Student: The target is a GerMN domain-containing protein from Paenibacillus.

Target sequence: MRERNTNKWMKLALATACAAVIATGCAQGGKTPEPGNAAPVPSQQPNNPEENNETNIAPKPNEDKEVVKKTVTLYFADKDLMEIFAVDREVEAEEEQNLPLAALESWISGPKNDKLGNLVPPGVLVEYVKDENGVAQVSFSKELKNANLGSGGEMFLLDQITLTMKQFGYDSTQILIEGEKDESLLGHVTTSEPLPAGDPSQYKKLEE

Starting minibinder: MKTTKELFEEMLEASRKGEMRKYANYFQEEMAERISKMTDEEHEVNRALRLGDLDKAEELLKELK

This is the structural model for those sequences.
């Protein structure tokens, strides 16, 4: 009788299902819902209308590579919302271009140091990370708006995101909900324009 | 261009076959083009797929219009 749980996709389903929509934020622009030519579909046939079955599965499979493992810096506030601290954490991604998404997903899962708190509400997904002319476009699911924060808390939440993105070369980040801008994420801080990241060297590190 | 429902069907099939990693960049690019146009019901299918609840994803997917 086999006791071993041999369903590797149940184990990988966590990684694959959650990471299967790994945002390759810097890989491609073209997030506009309008028919924009900002990101023309490279070398693709005009839309093929009729054949929809398995023949429409992606033509460009990923190569069989080992996952990328990298130590990234994440930012969390103390439980009294007095200060933001940096922590280092290893994340895994399919490719280098997927590291920003993997970092944000690790950030959503919250801190492991009991001095720190998680400002992110339950159920938030990072939908994608894209690069538009050097500005990060980060889309979250609508659950992020459930954060119950005043103006200082909202500012800390946004700073945690922009600082995380800065380590990947983004001096500014546009926050999106379901792919759309809001005038303000939570009503206290304007988020209709890209937000600049602060100076990462200003933040003390804590161990996890 | 595939409909969002057709893309979800491909994602579900790939997930059940253990092939999501093989097509991850394709699925990511296709979903990113659609996120801002999706209905609430479509967001729920995507959520179920992202969380790996494939039976729920299949149930919800059958109810899309």
């Amino acid at each position: 009788m086999r006791e071993r749980n041999t369903n590797k996709w149940m184990k990988l389903a966590l990684a694959t299902a959650c990471a299967a929509v790994i945002a390759t934020g810097c890989a491609q622009g073209g997030k506009t819902p309008e028919p924009g030519n900002a990101a023309p579909v490279p070398s693709q046939q005009p839309n093929n209308p009729e054949e929809n079955n398995e023949t429409n599965i992606a033509p460009k499979p990923n190569e069989d590579k080992e996952v990328v493992k990298k130590t990234v810096t994440l930012y969390f506030a103390d439980k009294d919302l007095m200060e933001i601290f940096a922590v280092d954490r290893e994340v895994e991604a399919e490719e280098e271009q997927n590291l920003p998404l993997a970092a944000l997903e690790s950030w959503i899962s919250g801190p492991k140091n009991d001095k720190l708190g998680n400002l992110v509400p339950p159920g938030v997904l990072v939908e994608y990370v894209k690069d538009e002319n050097g500005v990060a476009q980060v889309s979250f699911s609508k659950e992020l708006k459930n954060a119950n924060l005043g103006s200082g808390g909202e500012m800390f939440l946004l700073d945690q995101i922009t600082l995380t993105m800065k380590q990947f070369g983004y001096d500014s980040t546009q926050i999106l909900i379901e792919g759309e801008k809001d005038e303000s994420l939570l009503g206290h801080v304007t988020t209709s324009e890209p937000l600049p990241a602060g100076d990462p060297s200003q933040y003390k590190k804590l161990e996890e | 261009m595939k409909t969002t429902k057709e893309l979800f069907e491909e994602m579900l099939e790939a997930s059940r076959k253990g092939e999501m990693r093989k097509y991850a960049n394709y699925f990511q690019e296709e979903m990113a083009e659609r996120i801002s146009k999706m209905t609430d019901e479509e967001h729920e299918v995507n959520r179920a797929l992202r969380l790996g609840d494939l039976d729920k994803a299949e149930e919800l997917l059958k109810e899309l219009k």

Tutor: Every structure and every effect on binding here is computed, not measured.

Student: The first round edits the starting binder with Q28M in helix 3 and H43R in helix 4. What happens?

Tutor: The variant is expected to be a weaker binder. R43 adds a salt bridge to target E178, which H43 only rests against. But the binder sits differently, and M28 loses the packing Q28 has with target V21 and I22. Either edit could be responsible. The starting design remains the template, the best so far.

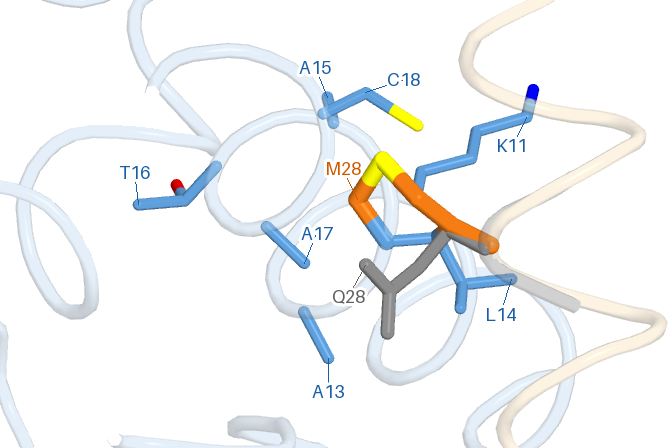
Q28M near target T16 and A17, with the old side chain gray, the new one orange and target residues blue. In every panel, a dashed line is a polar contact in that particular model; some don't hold up in repeat predictions, and the text doesn't count them.

Student: What about E10Q in helix 1 with K37S in helix 3?

Tutor: Expected binding is about the same, so the template stays. E10 grazes target I57, while Q10 lies against target P59 in a shifted pose. Neither K37 nor S37 makes lasting contact, which may explain why losing that charge is tolerated.

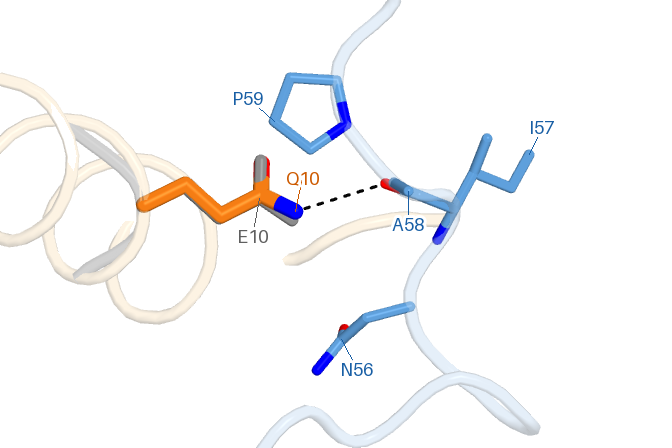
E10Q beside target I57 and P59.

Student: And Y23W in helix 2 with H43N?

Tutor: That is expected to be a much weaker binder, and we drop it. In the template, Y23 sits against target P61 and H43 against target E178. The variant has no reliable placement, so we cannot tell whether the larger ring at 23 or the lost ring at 43 matters.

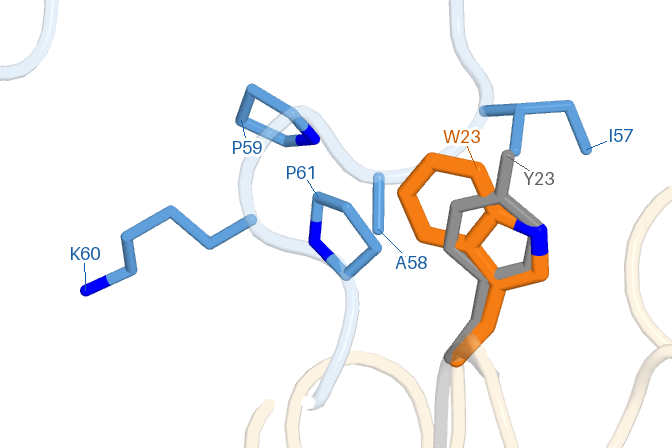
Y23W, overlaid on the template's pose, near target P59 and P61.

Student: How do R47K and L51Y, both in helix 4, fare?

Tutor: They are expected to make a stronger binder, which becomes the template. K47 keeps the salt bridge to target E143 but gives up arginine's hydrogen bond to the backbone of target G123. Y51 now makes that bond and packs against target G123 and L125, where L51 only brushes L125. Tyrosine plausibly suits this loop by offering both a ring and a hydroxyl, though the edits share the credit.

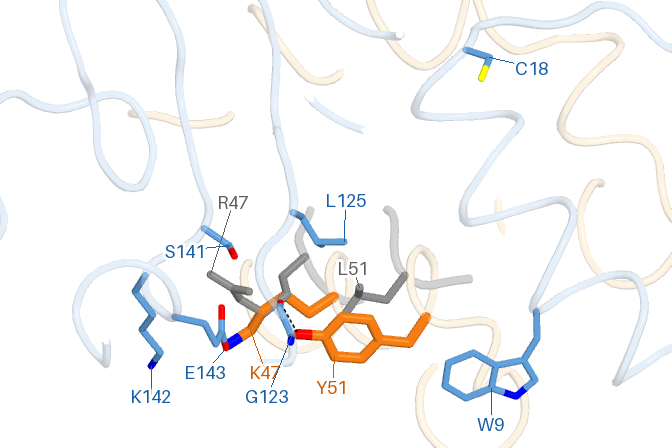
R47K and L51Y beside target G123, L125 and E143.

Student: What follows from R50M in helix 4 and L54V in helix 5?

Tutor: We expect a far weaker binder, so neither is kept. R50 forms a salt bridge with target E105, lies against target L125 and hydrogen-bonds to the backbone of target V126. Methionine cannot replace those polar interactions, and the variant finds no dependable pose. L54 has no regular target contact, making R50M the likelier cause.

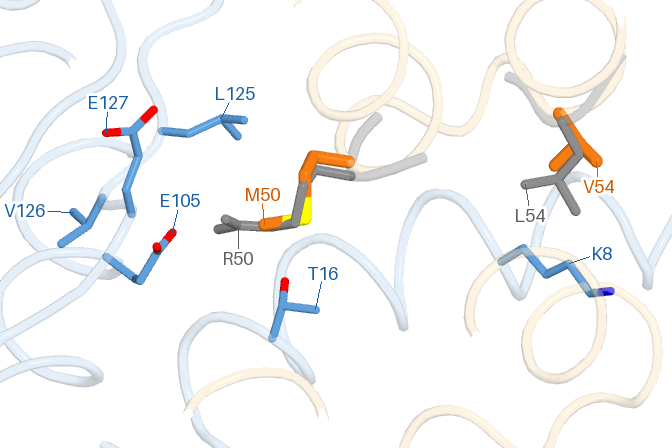
R50M and L54V, overlaid on the template's pose, near target E105, L125 and V126.

Student: Suppose we take R21K in helix 2 with Q28A?

Tutor: The result is expected to be an equally good binder, and the template stands. K21 loses arginine's contact with target A20 but keeps the backbone hydrogen bond to target N62. Q28 only skims target E127 and Y128 in this template, so alanine probably has little to lose.

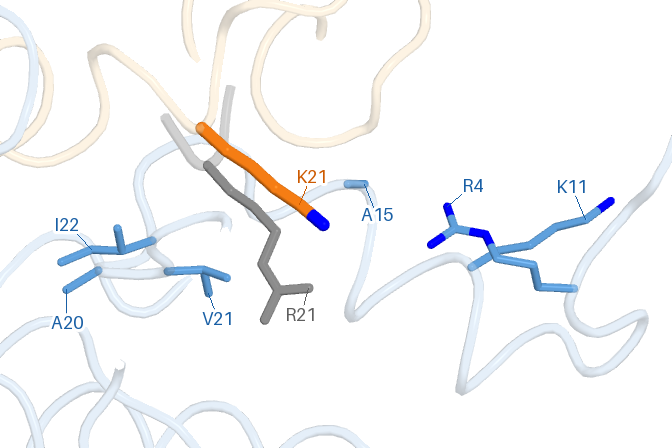
R21K near target A20 and V21.

Student: What do S36N in helix 3 and Y51S do?

Tutor: A weaker binder is expected, and we set it aside. N36 adds target E180 to serine's contact with target G179. S51, however, loses tyrosine's hydrogen bond and packing at target G123 and L125. I infer that a hydroxyl on so short a side chain cannot reach that loop.

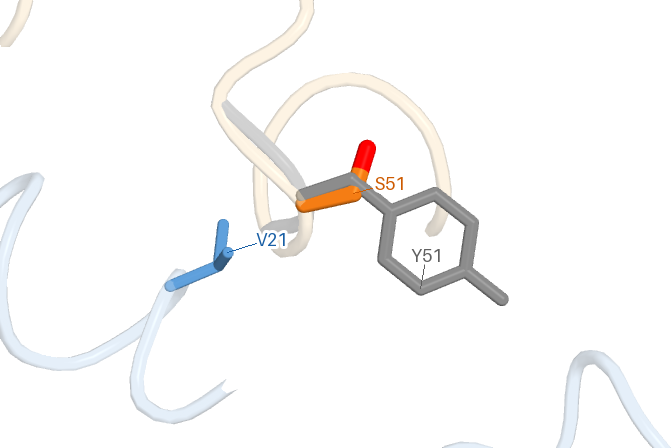
Y51S near target V21.

Student: And R50M paired with Y51D?

Tutor: This variant is expected to be a much weaker binder and is not kept. No convincing pose emerges. The edits remove two neighbouring side chains that grip target L125 and the backbone around it. They also trade a positive charge for a negative one near acidic target E105 and E143, which may add to the cost.

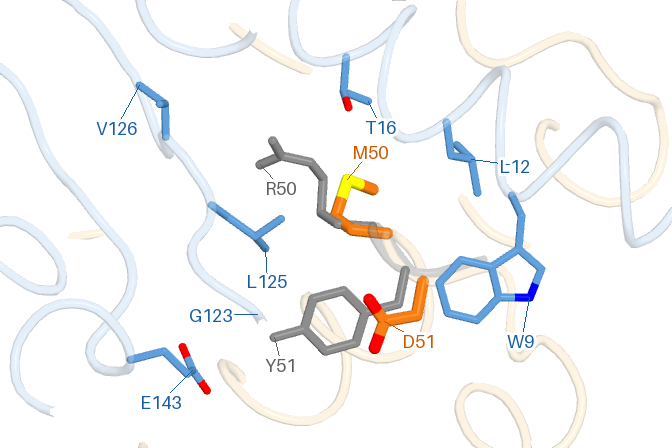
R50M and Y51D, overlaid on the template's pose, near target G123, L125 and V126.

Student: What if R21K comes with Q28F?

Tutor: That is expected to be a stronger binder, and it is the new template. The R21K and Q28A variant differs only at 28, so phenylalanine appears to make the difference. The contacts do not fully explain why, since F28 only lightly meets target E94 and N98. As the pose shifts, binder residues 21 and 25 let go of target N62, while Y51 gains a hydrogen bond to the backbone of target V124.

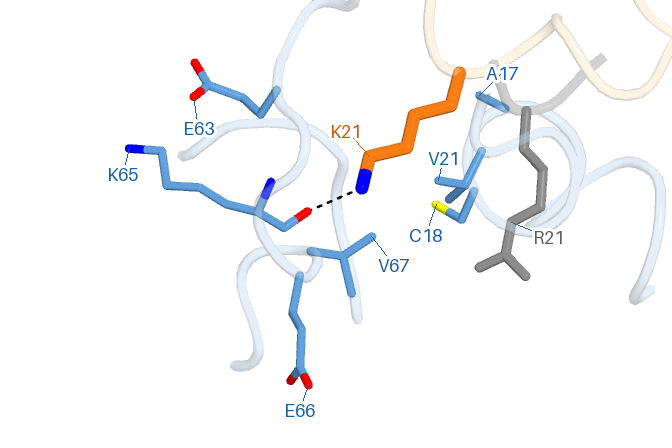
R21K near target E66 and V67.

Student: How about E10K with A57V in helix 5?

Tutor: The expectation is a far weaker binder, with no trustworthy pose, so we keep the template. Neither E10 nor A57 holds the target, and contacts offer no explanation. The bulkier, branched valine might disturb the binder's own helix.

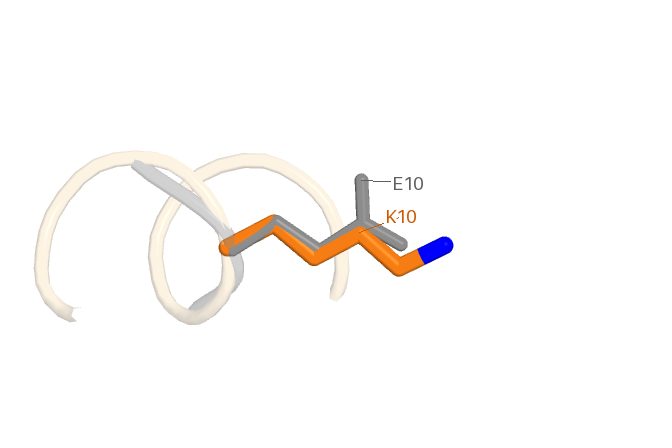
E10K, overlaid on the template's pose, with no target residue close enough to draw.

Student: And E10K with E63K, also in helix 5?

Tutor: It is expected to be a weaker binder, and it too is dropped. Neither position makes steady target contact before or after. Both variants carrying K10 lose ground, perhaps through altered charge balance within the binder, but that edit never appears alone.

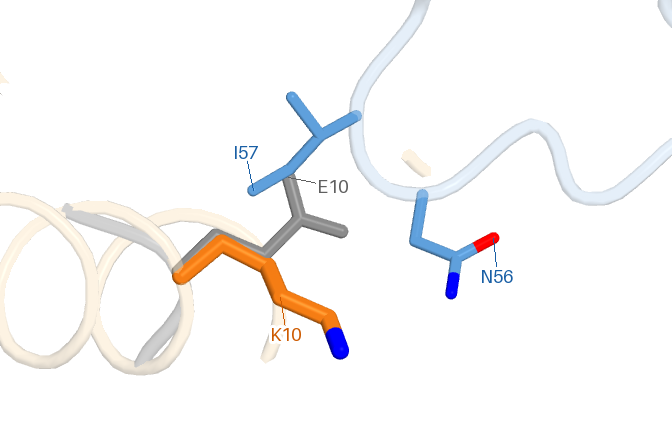
E10K near target N56 and I57.

Student: What comes of S15T in helix 1 and K21R?

Tutor: Together they are expected to give a much weaker binder, without a reliable pose. The template stays. S15 makes no lasting target contact and K21 only grazes target V67, so the interface does not account for this. Earlier templates tolerate R21, which points tentatively to T15 or to the combination.

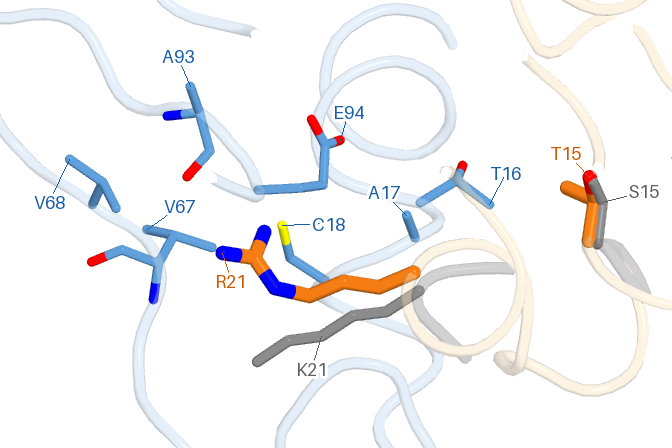
K21R and S15T, overlaid on the template's pose, near target V67 and E94.

Student: What about K21M with Y51L?

Tutor: We expect a far weaker binder and discard it. M21 settles against target E94, but L51 loses tyrosine's packing on target G123 and L125 and its hydrogen bonds to the backbone of target G123 and V124. As with serine at 51, this suggests that the loop favors length, a ring and a hydroxyl together.

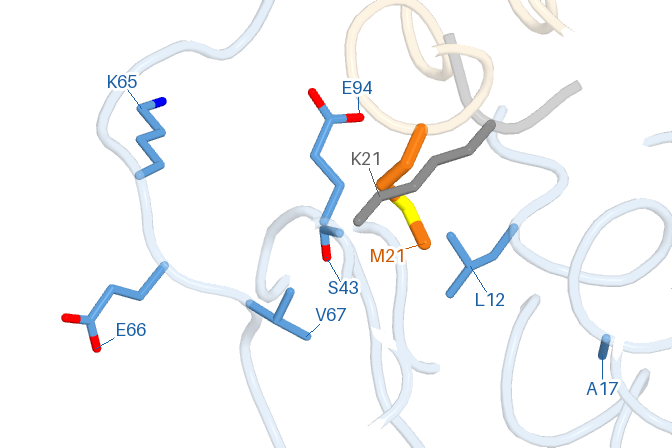
K21M near target V67 and E94.

Student: How does E44R in helix 4 do alongside R50K?

Tutor: The pair is expected to make a much weaker binder, so the template is unchanged. E44 lies near the like charge of target E143, which makes reversing it look attractive, yet no credible pose results. K50 keeps the positive charge but lacks arginine's forked tip, so it may be unable to engage target E105 and the backbone of target V126 and E127 at once. R44 could also contribute.

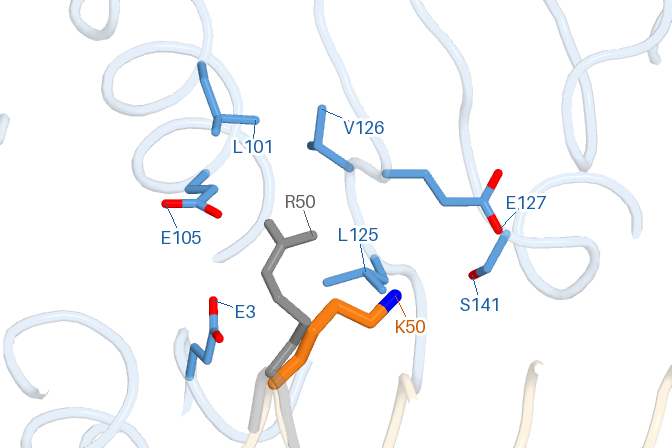
R50K, overlaid on the template's pose, near target E105, V126 and E127.

Student: And K22R in helix 2 with A32Y in helix 3?

Tutor: A far weaker binder is expected, and neither edit is carried forward. K22 rests on target P61, whereas R22 merely brushes target E63. Y32 keeps alanine's contact with target Y128 and adds target K130, but the pose moves. A large ring may crowd a spot that alanine fits closely.

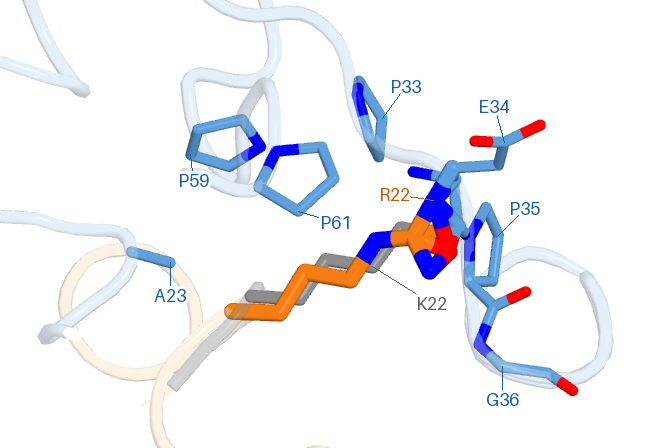
K22R near target P59 and P61.

Student: What happens with M20L in helix 2 and A24G in the following loop?

Tutor: This is expected to be a stronger binder and becomes the template. L20 makes a hydrophobic contact with target L12, where M20 has no steady partner, and G24 gives up alanine's contact with target E94. Glycine's flexibility may help the binder resettle: F28 now packs against target E127, and E44 forms a salt bridge with target K142. The two edits cannot be separated.

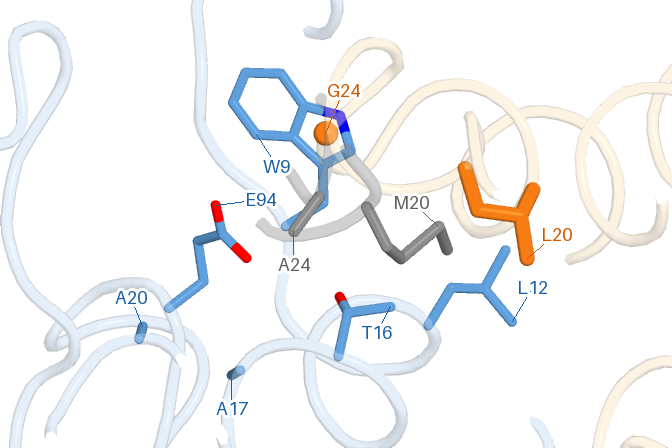
M20L and A24G near target L12 and E94.

Student: Which design is best overall?

Tutor: That last one, carrying M20L, R21K, A24G, Q28F, R47K and L51Y. It is expected to be a much stronger binder than the start, and its interface is predicted with confidence.

Final sequence: MKTTKELFEEMLEASRKGELKKYGNYFFEEMAERISKMTDEEHEVNKALRYGDLDKAEELLKELK

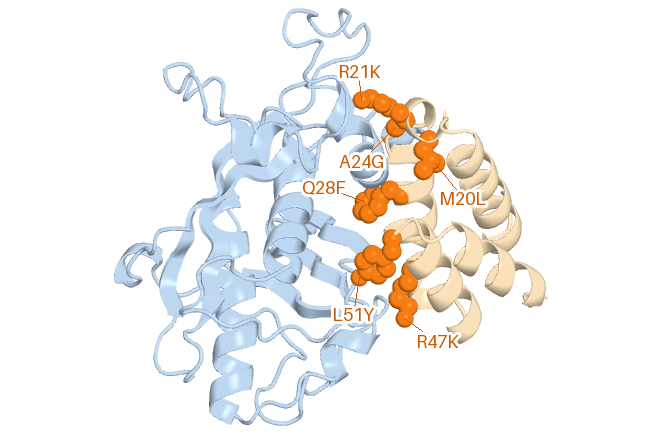
The final complex, with the target pale blue, the binder pale orange and side chains that differ from the start as orange spheres.

Student: So what does this target want from a binder?

Tutor: The predictions favor a helix 4 that grips the target's G123 to E127 stretch. That means arginine at binder position 50 for target E105 and the nearby backbone, tyrosine at 51 for target G123 and L125, and a positive side chain at 47 for target E143.

In helix 3, they favor phenylalanine at 28 against target L101, E127 and Y128, with a small residue at 32 and the hydrophobic I35 also on target Y128. Binder N25 and E33 add polar links to target N98 and K130. Leucine at 20 is favored together with glycine at 24.

They argue against replacing R50, Y51 or H43, adding bulk at 32, or putting lysine at 10, although each of those comes paired with another edit. Nor do they favor chasing one extra salt bridge, or assuming that a position away from the target is free to change.